Recognition of a bacterial glutathione S-transferase by a nanobody

A surface that mixes exposed hydrophobic side chains with charged ones poses two problems for a binder, which must cover the nonpolar groups while leaving the polar ones either paired or in water. The site examined here, on a glutathione S-transferase from Pseudomonadota, was such a surface. Its helices and loops presented methionines and leucines among arginines, glutamates and histidines.

The target sequence was: MIDIWGRPTSICTQRVLWACTELDLEYNLTLASATMGDQGHISRGHAPYGIVDTAAYQVMNPNSTVPMIKDGSYTLWESNAIVAYLAMEYGAKTLYQNDSRVFSRSIQWMAWTNEHLEPSLHTLVMELVRLAEELRSLEAVEPARAEIARWLEVLDRHLINQPYVCGDTFTLGDITTGASVYRAHLFDACPPGLSNITKWQGKLSKRNGFLRHVAPREFHLG

The starting nanobody was: QVQLQESGGGLVQAGGSLRLSCAASERTFRDSDMGWYRQAPGKEREFVATITLSGSTEYADSVKGRFTISRDNAKNTVYLQMNSLKPEDTAVYYCAALLFEPLGEKLYWGQGTQVTVSS

Co-folded model of the target and the binder:
């Protein structure tokens, strides 16, 4: 059983929960967040405050962040590192076809997502969801959408001749990239006419991990 | 560097009022949920009030109706107006900022300001 500290509205926690579902792993989710009140904040799934700021937590994760996992005595933080660990430990055939080149290309797309999509997605969640109207810089919204769209054109071209980011089969690369591209759709940052991304997202949307953790019935951005 | 500058603490008689201030840099203020915590001698640090990025507020039950948190966006400052003060409100009050960054958030603390309520 995998112990997970996180919040369901965190895209980084969603990556880990989706990986666990793909691997049919039993897990225990402890709700954890750096929110201020004991009720949490609705944009963060009402996760409780305080657990990440304890000495016991900080021994396991010096950054006081979520997600974090414990697998037996082994602790790990950074959502992409966690997904990679779970794939190597429990899902070589399932998530990278027991092929180190497929694994490294999956890591390439996971890093690509963090480097090129997530900064602009952060701008969008701040300016469209989190900030009070008087604090918003709405002139930042369209440049952030345009930046995401530019990188999605790279991904769309990549998907011309293959159904998934690393080839003919679903890999851990599709987890990280797929969750972030779904967020881009929610923020109107995915331009029309990217037909290969549309087909790819259609395939991902049928997976139980995506439906349960990335796009649940009652979805909260945050 | 995240810097939180508290002010406004002091000695006050029971039933009196104080207003605490916490100034932050423009970026920290803009991108953070802001709040106040307090720690009395021999006790754990406890939640007092928060004001989120969207302007929503939340209060500990022990201070509801007596304390009001607010923000002044022009001054990058959050305030805690404390009315009807009681001796049990005596504590060091800490400003806190939950700073939102790409792929996460980080909690930062001020250095604290003493509030002493005498009977």
């Amino acid at each position: 059983m995998i112990d997970i500290w996180g919040r369901p509205t965190s895209i980084c926690t969603q990556r880990v929960l989706w990986a666990c579902t793909e691997l049919d792993l039993e897990y225990n989710l402890t709700l954890a967040s750096a929110t201020m009140g004991d009720q949490g904040h609705i944009s963060r799934g009402h996760a409780p405050y305080g657990i990440v700021d304890t000495a016991a937590y900080q021994v396991m994760n010096p950054n006081s962040t979520v997600p974090m996992i414990k697998d037996g005595s082994y602790t790990l933080w950074e959502s992409n590192a966690i997904v990679a660990y779970l794939a190597m430990e429990y899902g070589a055939k399932t998530l990278y076809q027991n092929d180190s080149r497929v694994f490294s290309r999956s890591i390439q797309w996971m890093a690509w997502t963090n480097e090129h999509l997530e900064p602009s997605l952060h701008t969008l969640v701040m300016e469209l969801v989190r900030l009070a109207e008087e604090l918003r810089s709405l002139e930042a919204v369209e440049p952030a959408r345009a930046e995401i769209a530019r990188w999605l054109e790279v991904l769309d071209r990549h998907l011309i001749n293959q159904p998934y980011v690393c080839g003919d089969t679903f890999t851990l690369g599709d987890i990280t990239t797929g969750a972030s591209v779904y967020r881009a759709h929610l923020f109107d940052a995915c331009p029309p006419g990217l037909s290969n991304i549309t087909k790819w997202q259609g395939k991902l949307s049928k997976r139980n991990g995506f439906l349960r953790h990335v796009a649940p019935r009652e979805f909260h951005l945050g | 560097q995240v810097q939180l500058q508290e002010s406004g603490g002091g000695l006050v008689q029971a039933g009196g009022s104080l207003r605490l201030s916490c100034a932050a840099s423009e970026r920290t203020f803009r991108d953070s949920d802001m709040g106040w915590y307090r720690q009395a001698p021999g006790k754990e640090r406890e939640f007092v009030a928060t004001i989120t990025l969207s302007g929503s507020t939340e209060y500990a039950d022990s201070v509801k109706g007596r304390f009001t948190i607010s923000r002044d966006n022009a001054k990058n400052t959050v305030y805690l107006q404390m009315n009807s003060l009681k001796p049990e409100d005596t504590a060091v009050y800490y400003c806190a900022a939950l700073l939102f960054e790409p792929l996460g958030e980080k909690l930062y603390w001020g250095q604290g300001t003493q509030v002493t309520v005498s009977s």

Both the structures and the effect of each change were inferred from computer predictions, and neither was measured. Residues are numbered sequentially along each chain, without an antibody scheme. Each step changed the best nanobody so far, called the reference, and was judged against it.

In the starting model, the nanobody gathered framework residues Y37 and F47, CDR2 residue T50, and CDR3 residues A96 and L107 around the target's M36. Its D31, L53 and F100 met a second target methionine, M126, while its R30, D33 and E105 formed salt bridges with the target's E127, R44 and R7, respectively.

The first step combined E101→L, E105→R and K106→R in CDR3, and predicted affinity decreased sharply. In the reference, the backbone of E101 had hydrogen-bonded to the target's H122, E105 had paired with the target's R7, and K106 had lacked a steady partner. The variant could not be placed reliably. Charge reversal opposite R7 was a plausible cause, although the step did not separate the three changes.

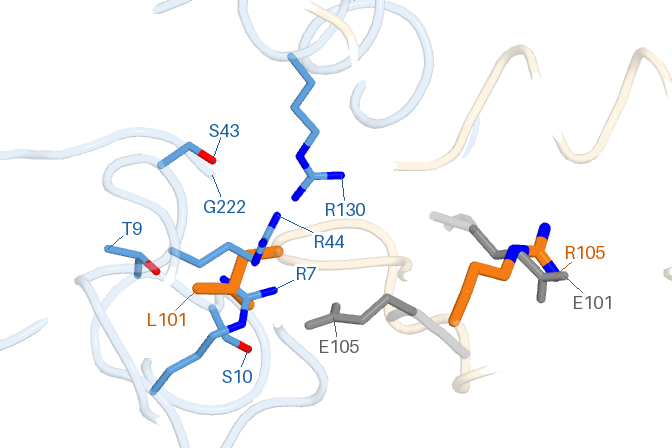
E105→R and E101→L are laid onto the reference pose near target R7, R44 and R130, with old side chains gray, new ones orange and target residues blue. Throughout, dashed lines are the polar contacts of just the one model drawn; the discussion ignores those that don't recur across predictions.

The next step made D33→S in CDR1, L53→W in CDR2 and F100→E in CDR3, with a large decrease in predicted affinity. No dependable binding geometry emerged. The changes removed the acid paired with the target's R44, enlarged a leucine lying against its M126, R130 and L131, and put a charge where a ring had covered its R44, M126 and R130. Any of these could have contributed.

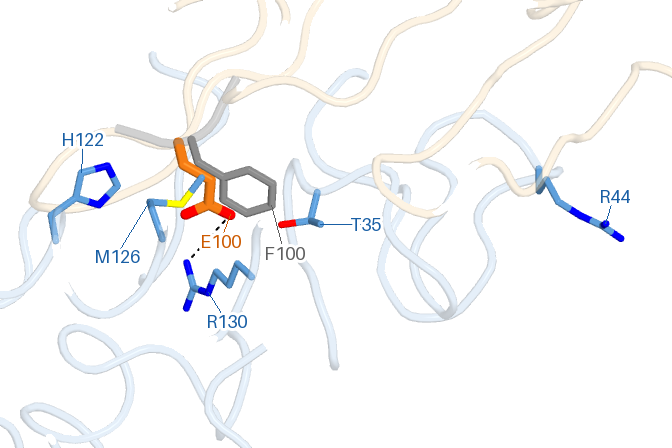
F100→E is shown with target R44, H122, M126 and R130.

When D33→Y and L53→Y accompanied F100→E, predicted affinity again decreased greatly, and the arrangement of the complex was uncertain. Suspicion fell on the shared glutamate, which might complement arginines in charge but could hardly replace a ring against methionine. It was not tested alone, however.

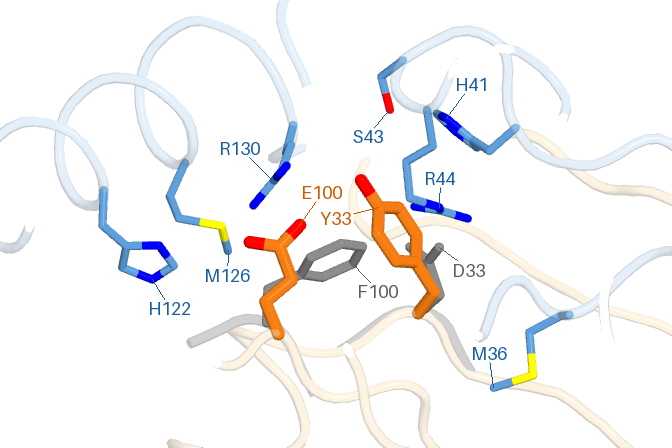
F100→E and D33→Y are laid onto the reference pose beside target H41, R44, M126 and R130.

G35→Y, in CDR1, decreased predicted affinity. The glycine had only grazed the target's M36, whereas the tyrosine lay against both T35 and M36 of that loop. The added contact brought no benefit, perhaps because the space left by glycine helped the loop settle against the nanobody.

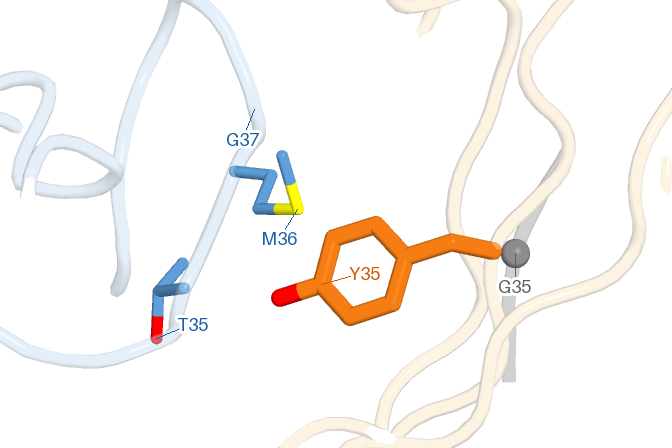
G35→Y is shown with target T35, M36 and G37.

The neighboring change M34→F left predicted affinity essentially unchanged and was not kept. Both residues made only marginal contact with the target's M36, so the substitution apparently altered little that the target encountered.

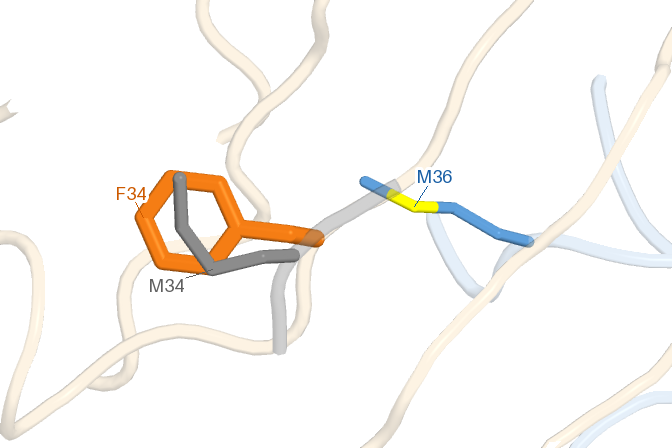
M34→F is shown with target M36.

A96→W, F100→E and E101→N were then made together in CDR3, and predicted affinity decreased steeply. The alanine had touched the target's M36, where tryptophan may have been too large, and the ring covering the target's M126 was again removed. With no trustworthy model of the new complex, these explanations remained conjecture.

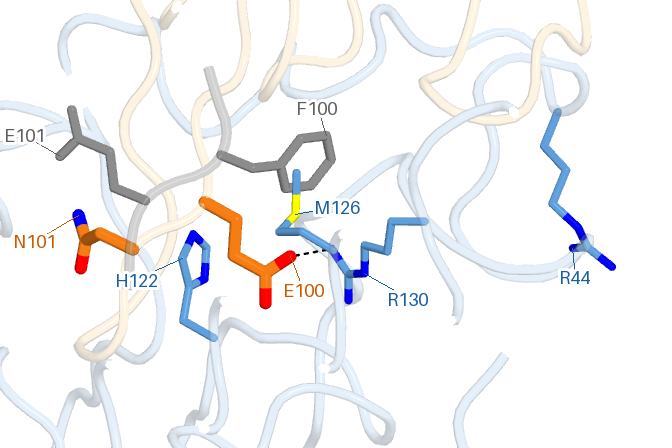
F100→E and E101→N are shown with target R44, H122, M126 and R130.

A decrease in predicted affinity followed L53→F in CDR2. Phenylalanine still met the target's M126, R130 and L131, but the main-chain hydrogen bond to its A132 disappeared, as did the contact between nanobody N73 and target L135. The larger, stiffer side chain may have held this target loop slightly away.

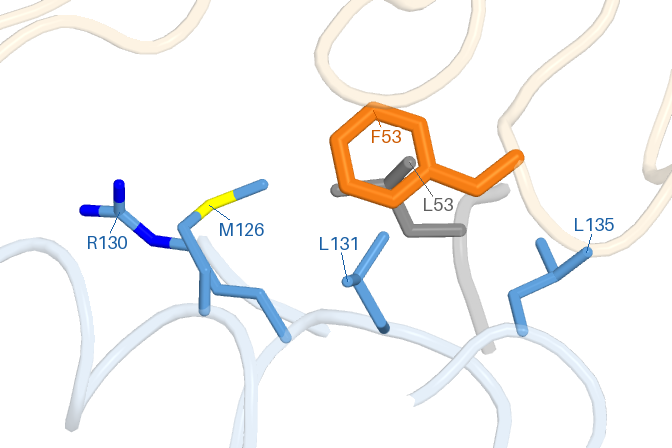
L53→F is shown with target M126, R130, L131 and L135.

With P102→L in CDR3, predicted affinity decreased sharply. Proline had rested against H122 on a target helix, and the leucine variant had no well-defined placement. Because proline restricts the backbone, the change probably disturbed the shape of CDR3, whose next residue, L103, reached the target's C12, N114 and E118.

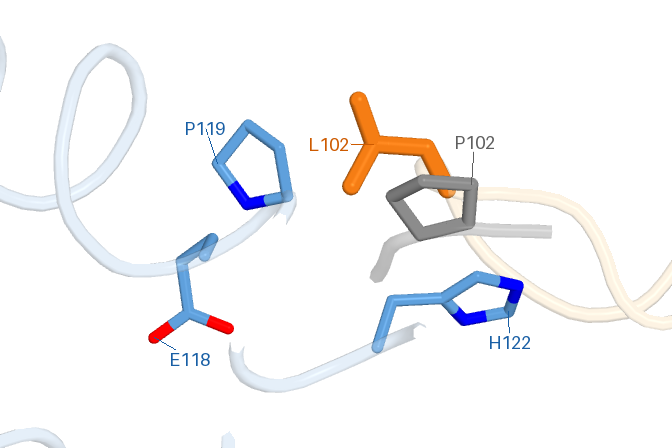
P102→L is shown with target E118, P119 and H122.

L98→F, also in CDR3, produced a large decrease in predicted affinity. Leucine had fitted against the target's A34, but the phenylalanine's contacts could not be assigned with confidence. Since both side chains are hydrophobic, size or shape was the likelier difficulty.

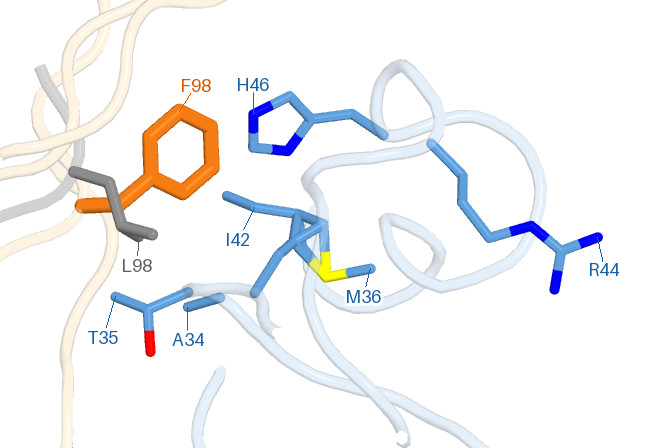
L98→F is shown with target A34, T35, M36 and I42.

The following step joined S54→Q in CDR2 with F100→Y and K106→R in CDR3, and predicted affinity increased. Serine had bonded to the target's R130 main chain to main chain. Glutamine lay against R130 and hydrogen-bonded to the target backbone at both V129 and R130. Tyrosine preserved the ring's packing while adding hydrogen bonds to the target's R44 and, through its backbone, H122. Arginine reached the target's T65, where lysine had made no lasting contact.

Elsewhere, nanobody E58 met target G37 and nanobody E105 gained a salt bridge with target R44, although L53 of the nanobody lost its bond to target A132. Added polar bonds with preserved packing offered a reasonable explanation, but no single change could be credited. All three passed into the new reference.

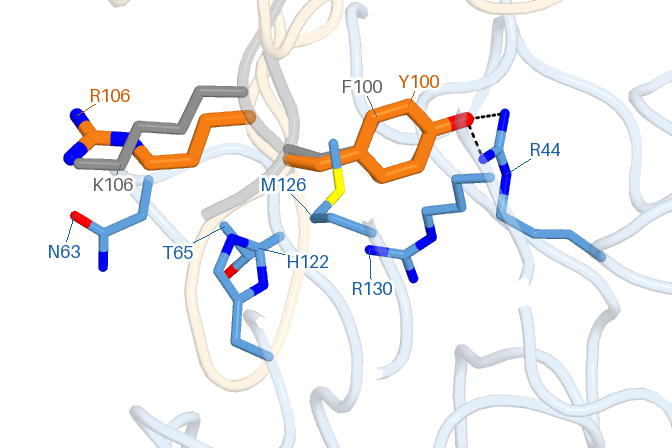
F100→Y and K106→R are shown with target R44, T65, H122, M126 and R130.

E58→H, in CDR2, increased predicted affinity further and was carried forward. Glutamate had touched the target's G37 and bonded to the backbone of its D38, while histidine packed against and hydrogen-bonded to its Q39. Removing a negative charge beside an aspartate may also have helped. The surroundings adjusted as well: nanobody Y37 bonded to the backbone of target G37, and nanobody Q54 and Y100 reached target I42. In exchange, the nanobody's D33 lost its salt bridge to R44, and its Y37 and T52 parted from the target's Y49 and H41, respectively.

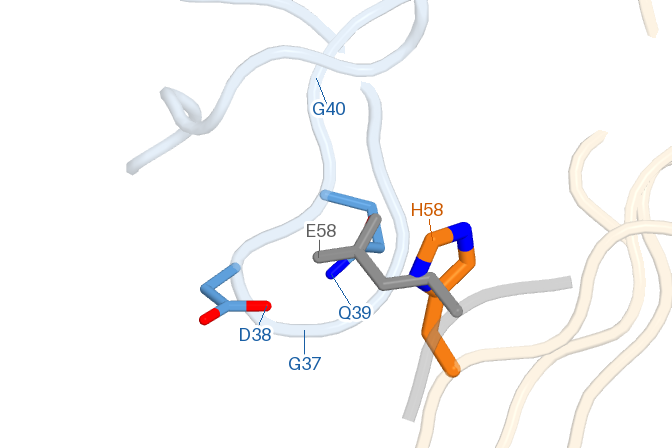
E58→H is shown with target G37, D38, Q39 and G40.

With D31→Y in CDR1, predicted affinity increased, and the variant became the reference. Aspartate had contacted only the target's M126. Tyrosine spread across H122, M126 and L131 of the target and hydrogen-bonded to its E127. A ring bearing a hydroxyl seemed well matched to this patch, covering nonpolar surface while offering a donor to an acid that aspartate would tend to repel.

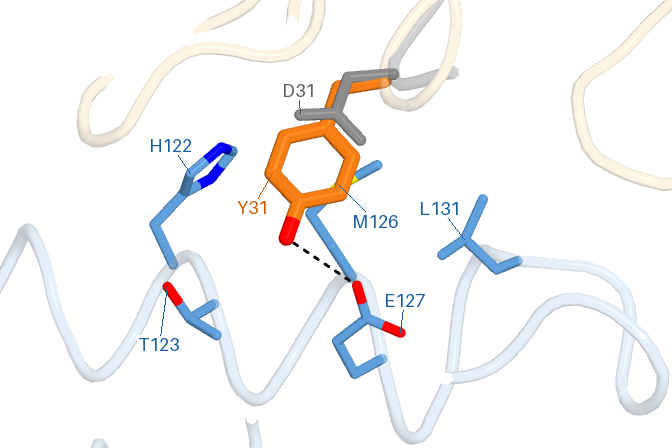
D31→Y is shown with target H122, M126, E127 and L131.

E101→L, now made alone in CDR3, had no appreciable effect on predicted affinity and was not retained. The hydrogen bond to the target's H122 came from the backbone and so survived, and a new contact between nanobody L98 and target M36 made no evident difference. This suggested that the loss in the first step had arisen from the other changes, although the reference had since altered.

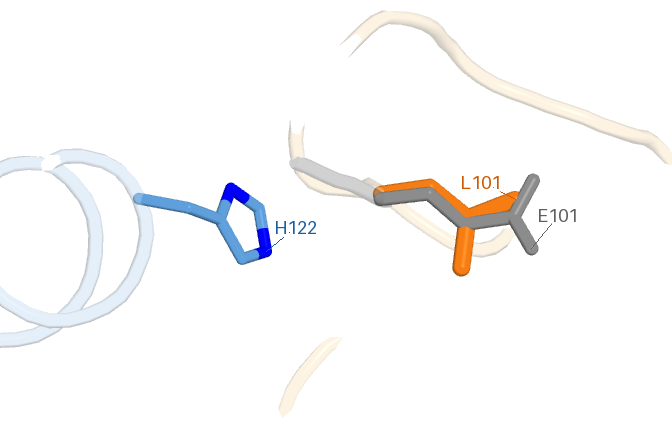
E101→L is shown with target H122.

G35→M in CDR1, together with E105→I and L107→W in CDR3, decreased predicted affinity greatly. The nanobody shifted on the target. The new methionine brushed target H41, isoleucine met target A34 in place of the salt bridge to R7, and tryptophan lay on target I42 where leucine had covered M36. New contacts formed with the target's H41, S43 and R44, but they apparently could not compensate as nanobody Y37 left target M36 and G37, and nanobody R30 left target L131.

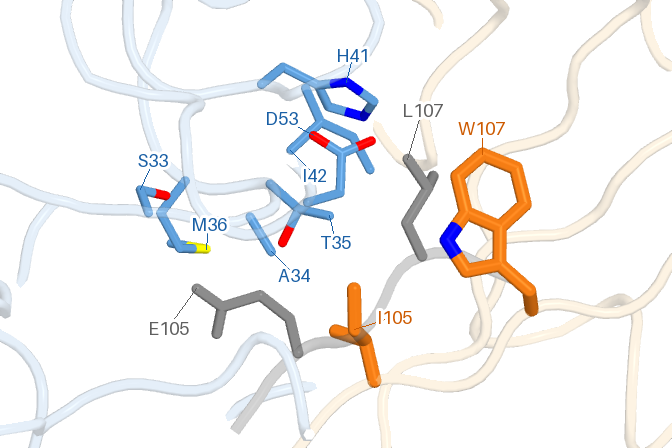
E105→I and L107→W are shown with target A34, M36, H41 and I42.

Predicted affinity decreased when E105→H was made alone in CDR3. Glutamate had paired with the target's R7 and lain against its H41, whereas histidine only skimmed the target's R7, S33 and A34. Nanobody Q54 also lost contact with target I42. A largely neutral imidazole was probably a poor substitute for a carboxylate facing arginine.

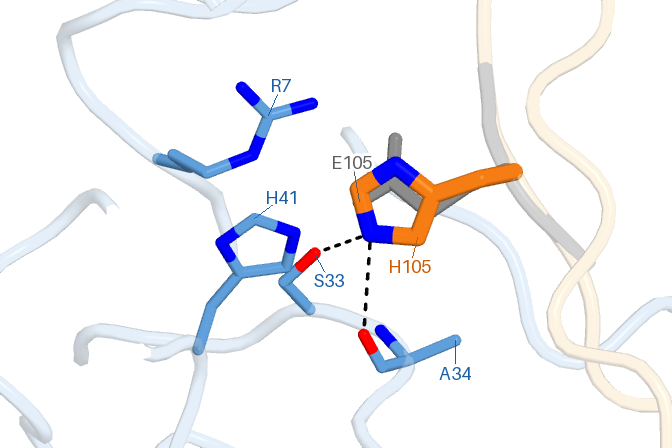
E105→H is shown with target R7, S33, A34 and H41.

Y31→V, Q54→I and A96→L, one in each CDR, brought a large decrease in predicted affinity. Valine kept only the contact with target M126. Isoleucine still touched target A132 but gave up I42 and the bond to the R130 backbone, while leucine remained against target M36. Nanobody Y37 gained a hydrogen bond to target D53 and nanobody E105 a salt bridge to target R130, while nanobody R30 left target L131. Lost hydrogen bonds, reduced coverage and crowding at M36 were all possible causes.

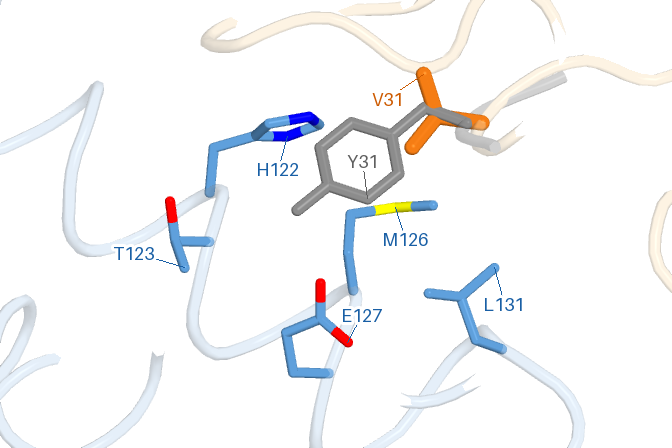
Y31→V is shown with target H122, M126, E127 and L131.

After G35→F in CDR1, predicted affinity decreased sharply. Where glycine had lain at the edge of the target's M36, the ring met its P48. Nanobody F47 and T50 lost their hold on M36, and nanobody Y37 lost its bond to target G37. Every larger residue tried here had accompanied a decrease, suggesting that bulk interfered with the seating of the target loop. The contacts did not establish why tyrosine was accommodated more readily.

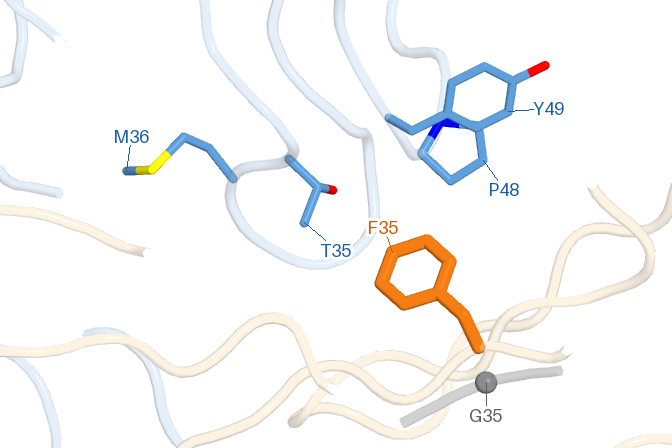
G35→F is shown with target T35, M36, P48 and Y49.

The best design overall carried D31→Y, S54→Q, E58→H, F100→Y and K106→R. Its predicted affinity was far higher than that of the starting nanobody, and its interface was modelled with confidence.

Its sequence was: QVQLQESGGGLVQAGGSLRLSCAASERTFRYSDMGWYRQAPGKEREFVATITLQGSTHYADSVKGRFTISRDNAKNTVYLQMNSLKPEDTAVYYCAALLYEPLGERLYWGQGTQVTVSS

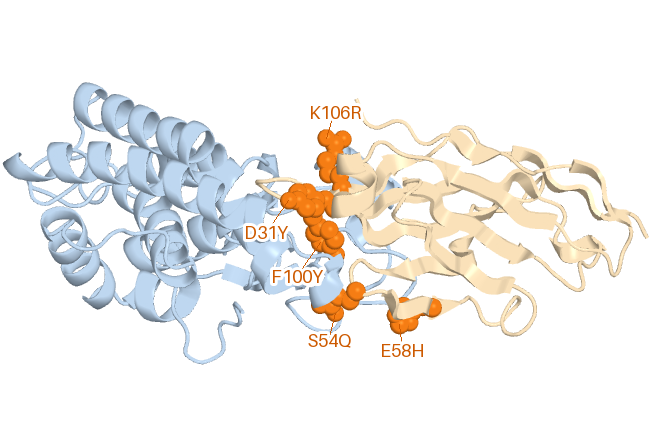
The whole final complex is shown with the target pale blue, the nanobody pale orange and the side chains that differ from the start as orange spheres.

Taken together, the predictions favored a binder that treated the target's two methionines differently. Around target M36, they favored the existing enclosure of nanobody Y37, F47, T50, A96 and L107, with glycine at binder position 35, leucine at 98, and histidine at 58 facing target Q39. Around target M126, they favored aromatic residues able to form hydrogen bonds, most clearly tyrosine at binder position 31. The binder's Y100, Q54 and R106 were supported only as a group.

The predictions also favored keeping the binder's L53 against target L131, its P102 against target H122 and its acidic E105 opposite target R7. Its R30 and L103 remained in the interface but were never varied, while its positions 34 and 101 tolerated the single changes tried. The changes to avoid in the binder were added bulk at 35, 53 or 98, loss of the proline at 102 and loss of the negative charge at 105. On the weaker evidence of combined changes, the predictions also disfavored a large residue at 96 and an acid in place of the ring at 100.